The binding site on this HNH endonuclease from Caudoviricetes posed a problem of mixed chemistry. Tryptophan, phenylalanine and methionine side chains, many of them on loops, lay among basic and polar groups. A partner had to cover the nonpolar surfaces while leaving their polar neighbours access to water or to new hydrogen bonds.

Target sequence: MIEVWRTIAEFPMYEIEKTSKRIRNTHTKRILKPNKPHMYGLRKDFKYYMRSANILHADTFIRPHDDGSLWRTVPEFENYEMNEDGEVRHKRSLRKLFKMWYGNVDCVNFWRDGKTHTRSVSPLLRKIWSEEAA

Starting minibinder, 92 residues: MTDEELAMLILRKMIAFQTRMLTKVNEFDEGDYSAKQLEDFRKDYEAANKEFSKDLQYALRKVKEPDSQKILKKILQKNQELEQKMEDFFNQ

The two are predicted to dock like this:
Amino acid sequence: MIEVWRTIAEFPMYEIEKTSKRIRNTHTKRILKPNKPHMYGLRKDFKYYMRSANILHADTFIRPHDDGSLWRTVPEFENYEMNEDGEVRHKRSLRKLFKMWYGNVDCVNFWRDGKTHTRSVSPLLRKIWSEEAA
Amino acid sequence: MTDEELAMLILRKMIAFQTRMLTKVNEFDEGDYSAKQLEDFRKDYEAANKEFSKDLQYALRKVKEPDSQKILKKILQKNQELEQKMEDFFNQ
Repeated sequence: MIEVWRTIAEFPMYEIEKTSKRIRNTHTKRILKPNKPHMYGLRKDFKYYMRSANILHADTFIRPHDDGSLWRTVPEFENYEMNEDGEVRHKRSLRKLFKMWYGNVDCVNFWRDGKTHTRSVSPLLRKIWSEEAA
Repeated sequence: MTDEELAMLILRKMIAFQTRMLTKVNEFDEGDYSAKQLEDFRKDYEAANKEFSKDLQYALRKVKEPDSQKILKKILQKNQELEQKMEDFFNQ
């Protein structure tokens, strides 16, 4: 198995592995233990920060090569964005939302204000991409 | 119960099951949680998916009407996609 380790830009003392999302010290190569699932305590400038491995991974391996013009913010749900194909993802983690099939339409479940909001994909796609989808 | 009624029952069960699971995933993405809470959720998901899969497999064997079979095959595809998403969620 070939491991790919890359420096975390916000915390240059640490590296993150592309597949496993494990985090290690850049100099000692000691692999860190998470404080809780997917959450790591990282040090910078003599301060301690809690960070999500999922967000650090997205920032390190995905976002530098991501074309932001392919994604537009979903109205009402500022933490989410949609592409021309109707895929929806969370802006920070880049986790794509699951499309639920309601018999004749695809829907996605947004999380806002502590609860789930269901929306049909096609009306959102038209609203967000109508000029370029036409 | 007709083939169509059975297929639509399975669809309603899938929607309820997937909505409950994805709501919990969102709670874990947005909240503070313990390893025990995550493990309890994994067990809940595995039990719920086992029960739904039994109902789906029964319906797949029972239903003969072609349009109802098509609905059930789509439900199977969507559940396989959810299974992969949940595996990725728990193992990352």

All structures and outcomes described here were computed, by modelling each complex and assessing its interface, and none was measured.

Initially, binder helices 1 and 3 met the target's F98 and W101, while helix 1 also reached the target's R95 and W111. Each variant was made from the incumbent, the best design up to that point, and compared with it. All changes were to the binder.

## Variant 1: K78A

In the K78A variant, predicted recognition of the target was far poorer than in the incumbent. K78, in helix 3, had rested against the target's W101, and without it no reliable bound arrangement emerged. Lysine can lay several methylene groups along an indole ring, and alanine was probably too short to replace them.

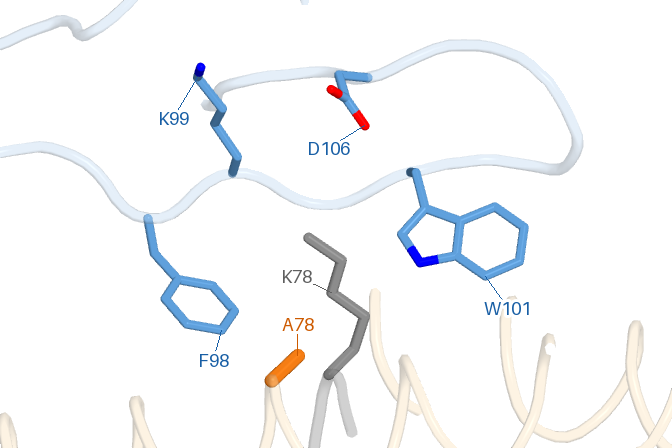
The K78A change, with the old side chain in gray, the new one in orange, and target F98, K99, W101 and D106 in blue. Throughout, dashed lines are the polar contacts of just the one model drawn; the text counts only contacts that most of the models share.

## Variant 2: L11K, L38M, K85R

For binding to the target, L11K, L38M and K85R together were predicted to be strongly detrimental. The original residues had touched the target's W101, P37 and F98, respectively, but the variant could not be placed with confidence. A charge replacing leucine beside the indole may have been costly, although its effect was not isolated.

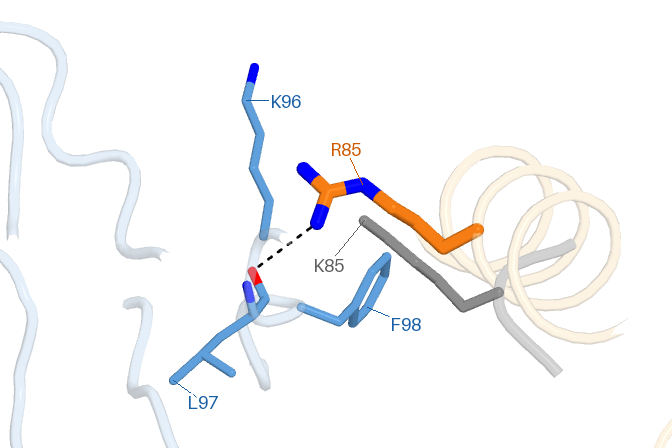
K85R beside target K96, L97 and F98.

## Variant 3: L22R, E30M, L82M

The complex with the L22R, E30M and L82M variant was modelled as much less tight than the incumbent's, and its geometry was uncertain. Binder L22 had lain against target F98 and M100, L82 against F98, and E30 against W111. Altering both leucines plausibly disturbed the nonpolar fit around F98.

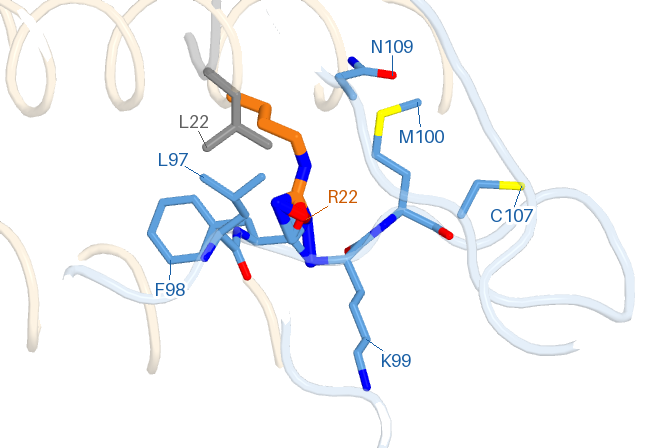
L22R near target F98, M100 and N109.

## Variant 4: L82F

Relative to the incumbent, L82F was predicted to favor complex formation. Like leucine, phenylalanine at this helix 3 position met the target's F98, perhaps offering it a broader, aromatic surface. Elsewhere, binder I15 gained contact with target M100, while binder K85 and Q92 formed hydrogen bonds to the target's K96 backbone and R95, respectively. L82F was carried forward.

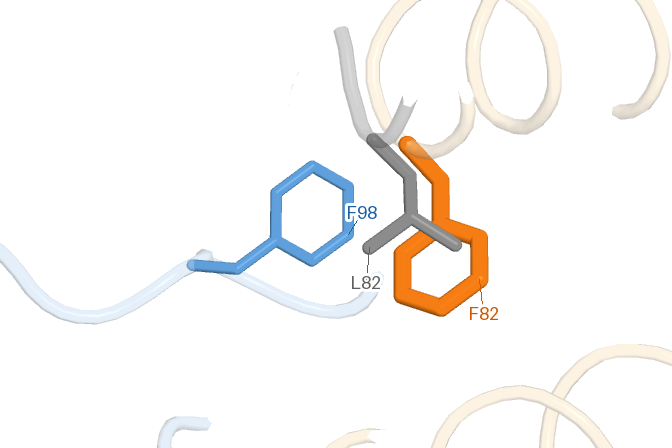
L82F beside target F98.

## Variant 5: E27D, I71F, K74N

With E27D, I71F and K74N, the binder was expected to rank alongside the incumbent. In helix 3, I71 had only grazed the target's W101, whereas F71 lay against both W101 and G103. The shorter D27 and N74 kept their contacts with target W111 and W101. The added packing brought no evident net gain, and the changes were not retained.

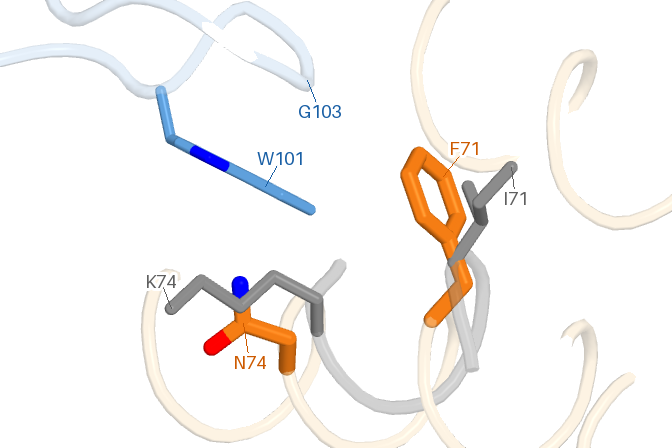
I71F and K74N with target W101 and G103.

## Variant 6: L22R, T23E, D32N

For the L22R, T23E and D32N variant, computed affinity declined sharply. Binder L22 had contacted target F98 and M100, T23 had hydrogen-bonded to T116, and the loop residue D32 had formed a salt bridge with K36. No dependable complex remained. A second such result with L22R suggested that arginine fitted poorly there, though other changes accompanied it both times.

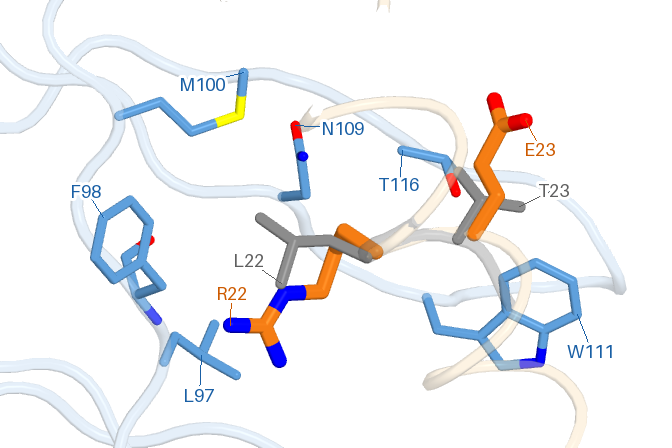
L22R and T23E, laid onto the earlier design's pose, near target F98, M100, W111 and T116.

## Variant 7: N26L, E27M, D32W

In the N26L, E27M and D32W variant, predicted recognition was about equal to the incumbent's. Both helix 1 positions stayed on the target's W111, and L26 also reached N109 and F110. W32 gave up the salt bridge to target K36 and found no lasting partner. Wider nonpolar contact may have offset that loss, and the incumbent stood.

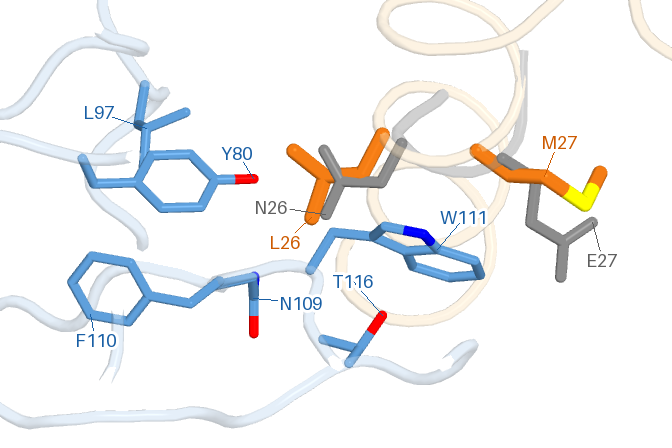
N26L and E27M near target N109, F110 and W111.

## Variant 8: Q18Y, E81I, F82Y

For modelled binding, Q18Y, E81I and F82Y were highly detrimental. Y18 preserved contact with target M100, while I81 lost a marginal one with F98. Y82 kept target F98 and added M100 and a hydrogen bond to the W101 backbone. However, binder Y33 and K85 lost their hydrogen bonds to the target backbone, and I75 left W101. Accommodating the tyrosines may have shifted the rest of the interface.

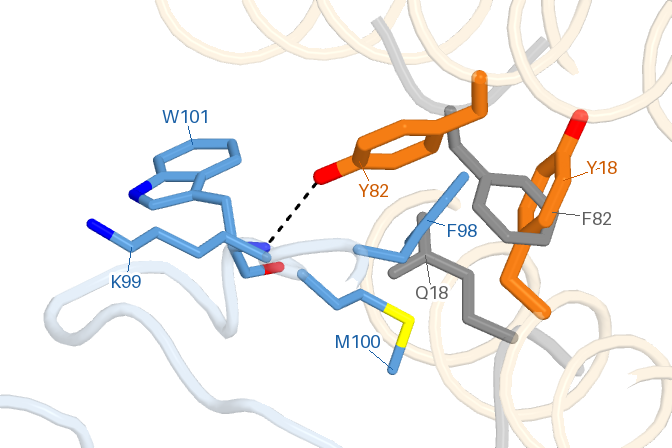
F82Y and Q18Y with target F98, M100 and W101.

## Variant 9: N26D, E30D, I75Y

The N26D, E30D and I75Y variant was predicted to bind far less tightly than the incumbent. D26 and D30 remained on the target's W111, with D30 adding a hydrogen bond, and Y75 remained on W101. These contacts did not explain the decline, although binder L11 moved from target W101 to G103, possibly because of crowding by the tyrosine.

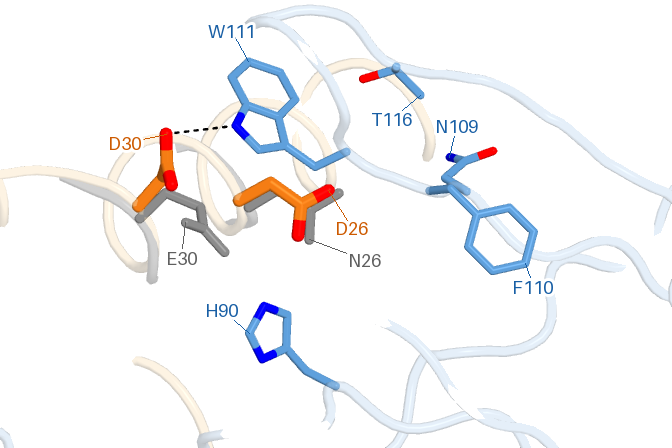
N26D and E30D near target H90, N109 and W111.

## Variant 10: L22I, T23M, D32Q

Relative to the incumbent, L22I, T23M and D32Q strongly disfavored complex formation in the model. I22 still met target F98 and M100, but M23 replaced the hydrogen bond to T116 with simple packing, and Q32 lost the salt bridge to K36. Binder Y33 and K85 also lost their bonds to the target backbone. The combined loss of polar anchoring was a plausible cause.

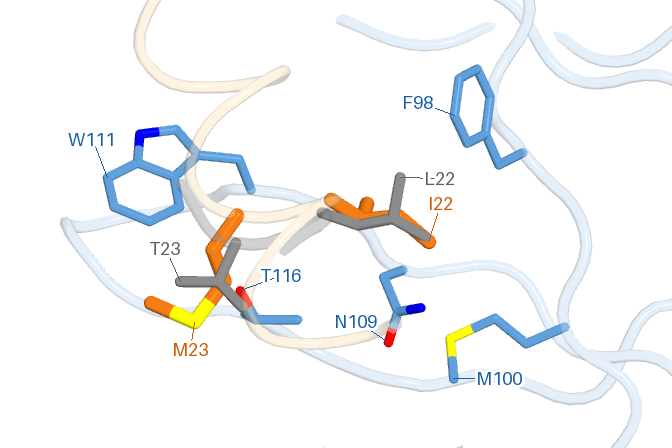
L22I and T23M with target F98, M100 and T116.

## Variant 11: I15H, L22Y, D29T

With I15H, L22Y and D29T, the binder was expected to rank far below the incumbent, and it had no well-defined position on the target. Along helix 1, I15 had covered target M100 and Y102, L22 had met F98 and M100, and D29 had paired with R95. Added polarity, added bulk or the missing charge could each have contributed.

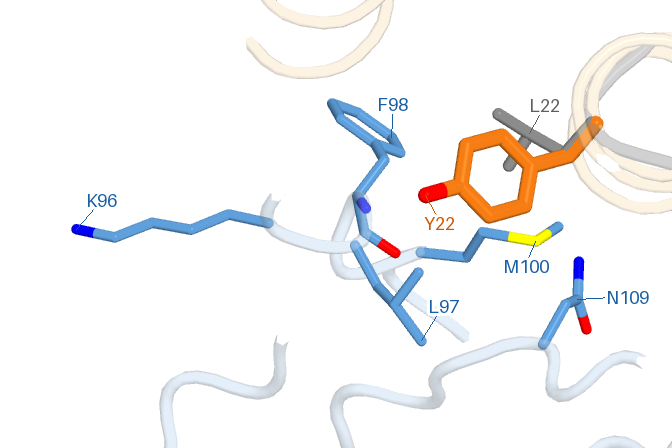
L22Y, laid onto the earlier design's pose, near target F98, M100 and N109.

## Variant 12: M14Y

For the M14Y variant, predicted affinity fell steeply, and no trustworthy complex was obtained. M14, in helix 1, had only brushed the target's W101, so lost contact hardly accounted for the result. The rigid ring may have disrupted packing in a space that suited flexible methionine.

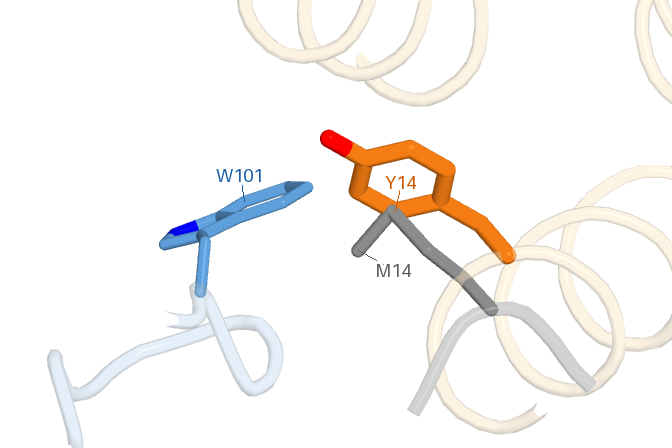
M14Y beside target W101.

## Variant 13: E27D, D29E, F82L

In the E27D, D29E and F82L variant, computed recognition was much poorer than in the incumbent, and the binding mode was unresolved. The replaced residues had engaged target W111, R95 and F98, respectively. F82L undid an earlier gain, but leucine had supported a defined complex in the starting design. Since E27D had been tolerated in variant 5, lengthening the acid paired with R95 probably added to the damage.

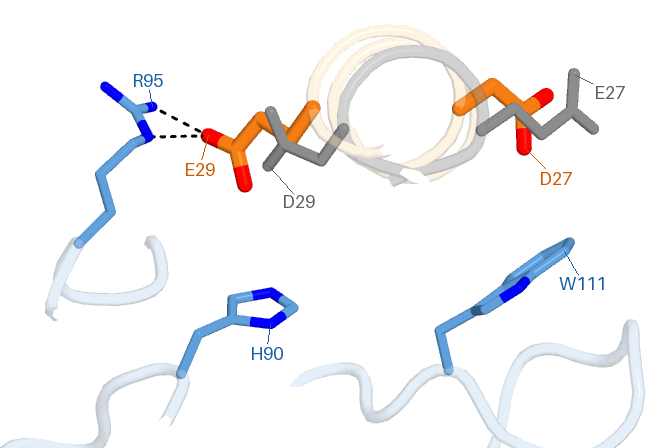
D29E and E27D with target H90, R95 and W111.

## Variant 14: E30R, K74A, F89G

For binding, E30R, K74A and F89G were predicted to be severely detrimental, leaving no credible arrangement of the partners. E30 had touched target W111, K74 had flanked W101, and F89 had lightly met R95. Arginine brought positive charge toward a basic region, alanine removed packing surface, and glycine could have loosened helix 3. Their effects could not be separated.

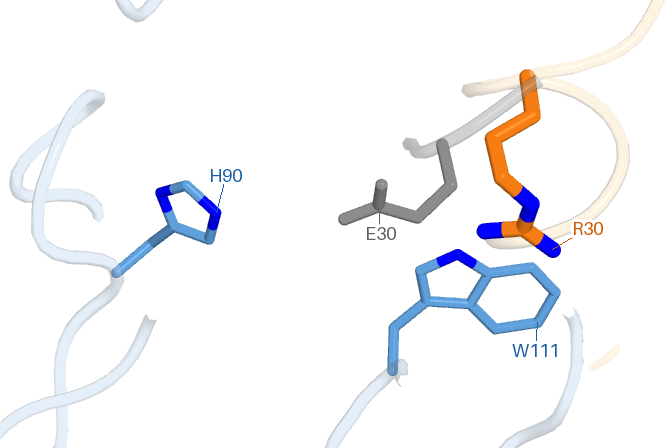
E30R near target H90 and W111.

## Variant 15: M14Q, E30A, N79H

The complex with the M14Q, E30A and N79H variant was modelled as about as tight as the incumbent's. Q14 lost methionine's faint contact with target W101, and position 79 had no steady target partner before or after. A30 still touched target W111, suggesting that the glutamate's charge was dispensable. These changes were not kept.

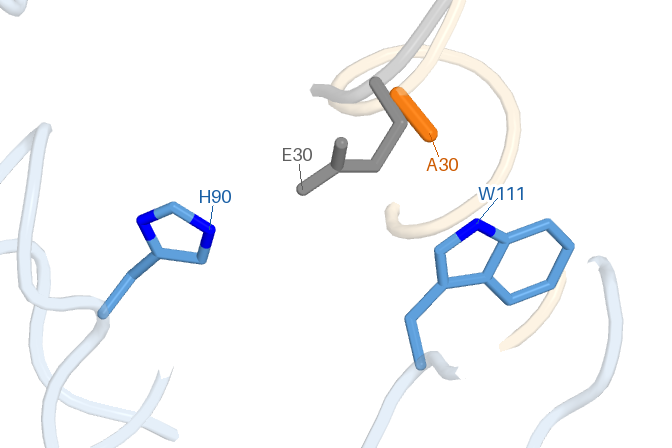
E30A near target H90 and W111.

## Variant 16: Q18W, E27K, K85Y

Relative to the incumbent, Q18W, E27K and K85Y were predicted to favor complex formation. Q18 had met only target M100, whereas W18 spanned F98, M100 and W101. K27 stayed on target W111 despite the charge reversal. Y85 preserved lysine's contacts with target F98 and the K96 backbone and added a hydrogen bond to R95, as might suit a ring tipped with a hydroxyl. Binder N26 also gained hydrogen bonds to target R95 and the N109 backbone. No change could be credited alone, and all three were carried forward.

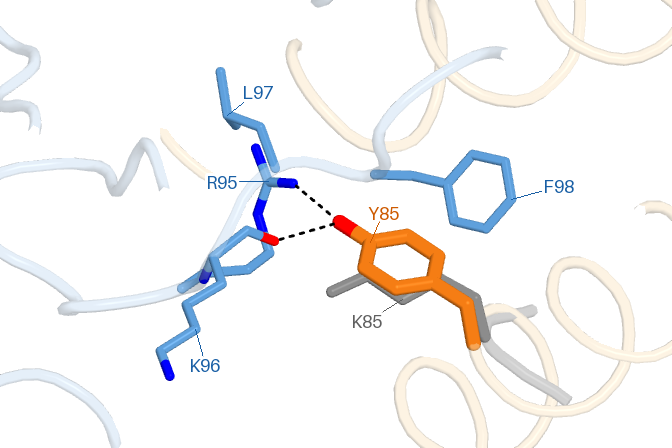
K85Y with target R95, K96, L97 and F98.

## Variant 17: W18Q, L22N, E30D

With W18Q, L22N and E30D, the binder was expected to rank above the incumbent. The restored Q18 kept target F98 and M100 but released W101. N22 exchanged leucine's contacts with F98 and M100 for a hydrogen bond to target N109, suggesting that a compact amide could use a polar partner there. D30 retained the hydrogen bond that E30 had by then formed to target H90, but left W111. Binder D32 lost its salt bridge to target K36. The changes were retained together, their separate contributions unknown.

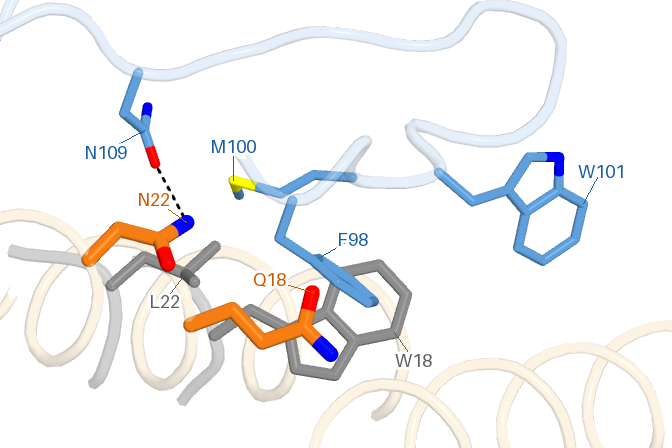
W18Q and L22N with target F98, M100, W101 and N109.

## The resulting interface

Variant 17 was the best design overall, predicted to bind far better than the start and with a confidently modelled interface. It carried L22N, E27K, E30D, L82F and K85Y.

Final sequence: MTDEELAMLILRKMIAFQTRMNTKVNKFDDGDYSAKQLEDFRKDYEAANKEFSKDLQYALRKVKEPDSQKILKKILQKNQEFEQYMEDFFNQ

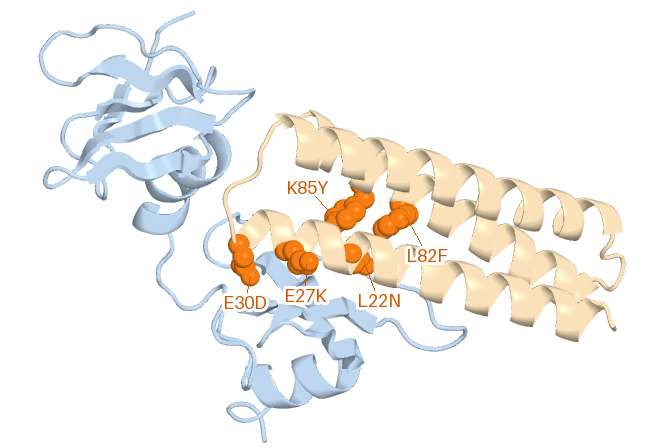
The final complex, with the target pale blue, the binder pale orange, and side chains differing from the start as orange spheres.

The predictions favored a binder that covered the target's loop from F98 to Y102. Target F98 was best served by aromatic residues at binder positions 82 and 85, with phenylalanine at 82 the only gain shown in isolation. Target W101 was flanked by aliphatic L11, I71 and I75 and the long chains of K74 and K78, while binder I15 covered M100 and Y102.

Further along helix 1, the preferred design used compact polar side chains: N22 and N26 for target N109, T23 for T116, D29 for S93 and R95, and D30 for H90. Binder position 27 tolerated varied chemistry against target W111, and the salt bridge from position 32 was not essential.

The clearest things to avoid were alanine at binder position 78 and tyrosine at 14. Evidence from combined changes also argued against arginine or tyrosine at 22, and against replacing T23 or D29.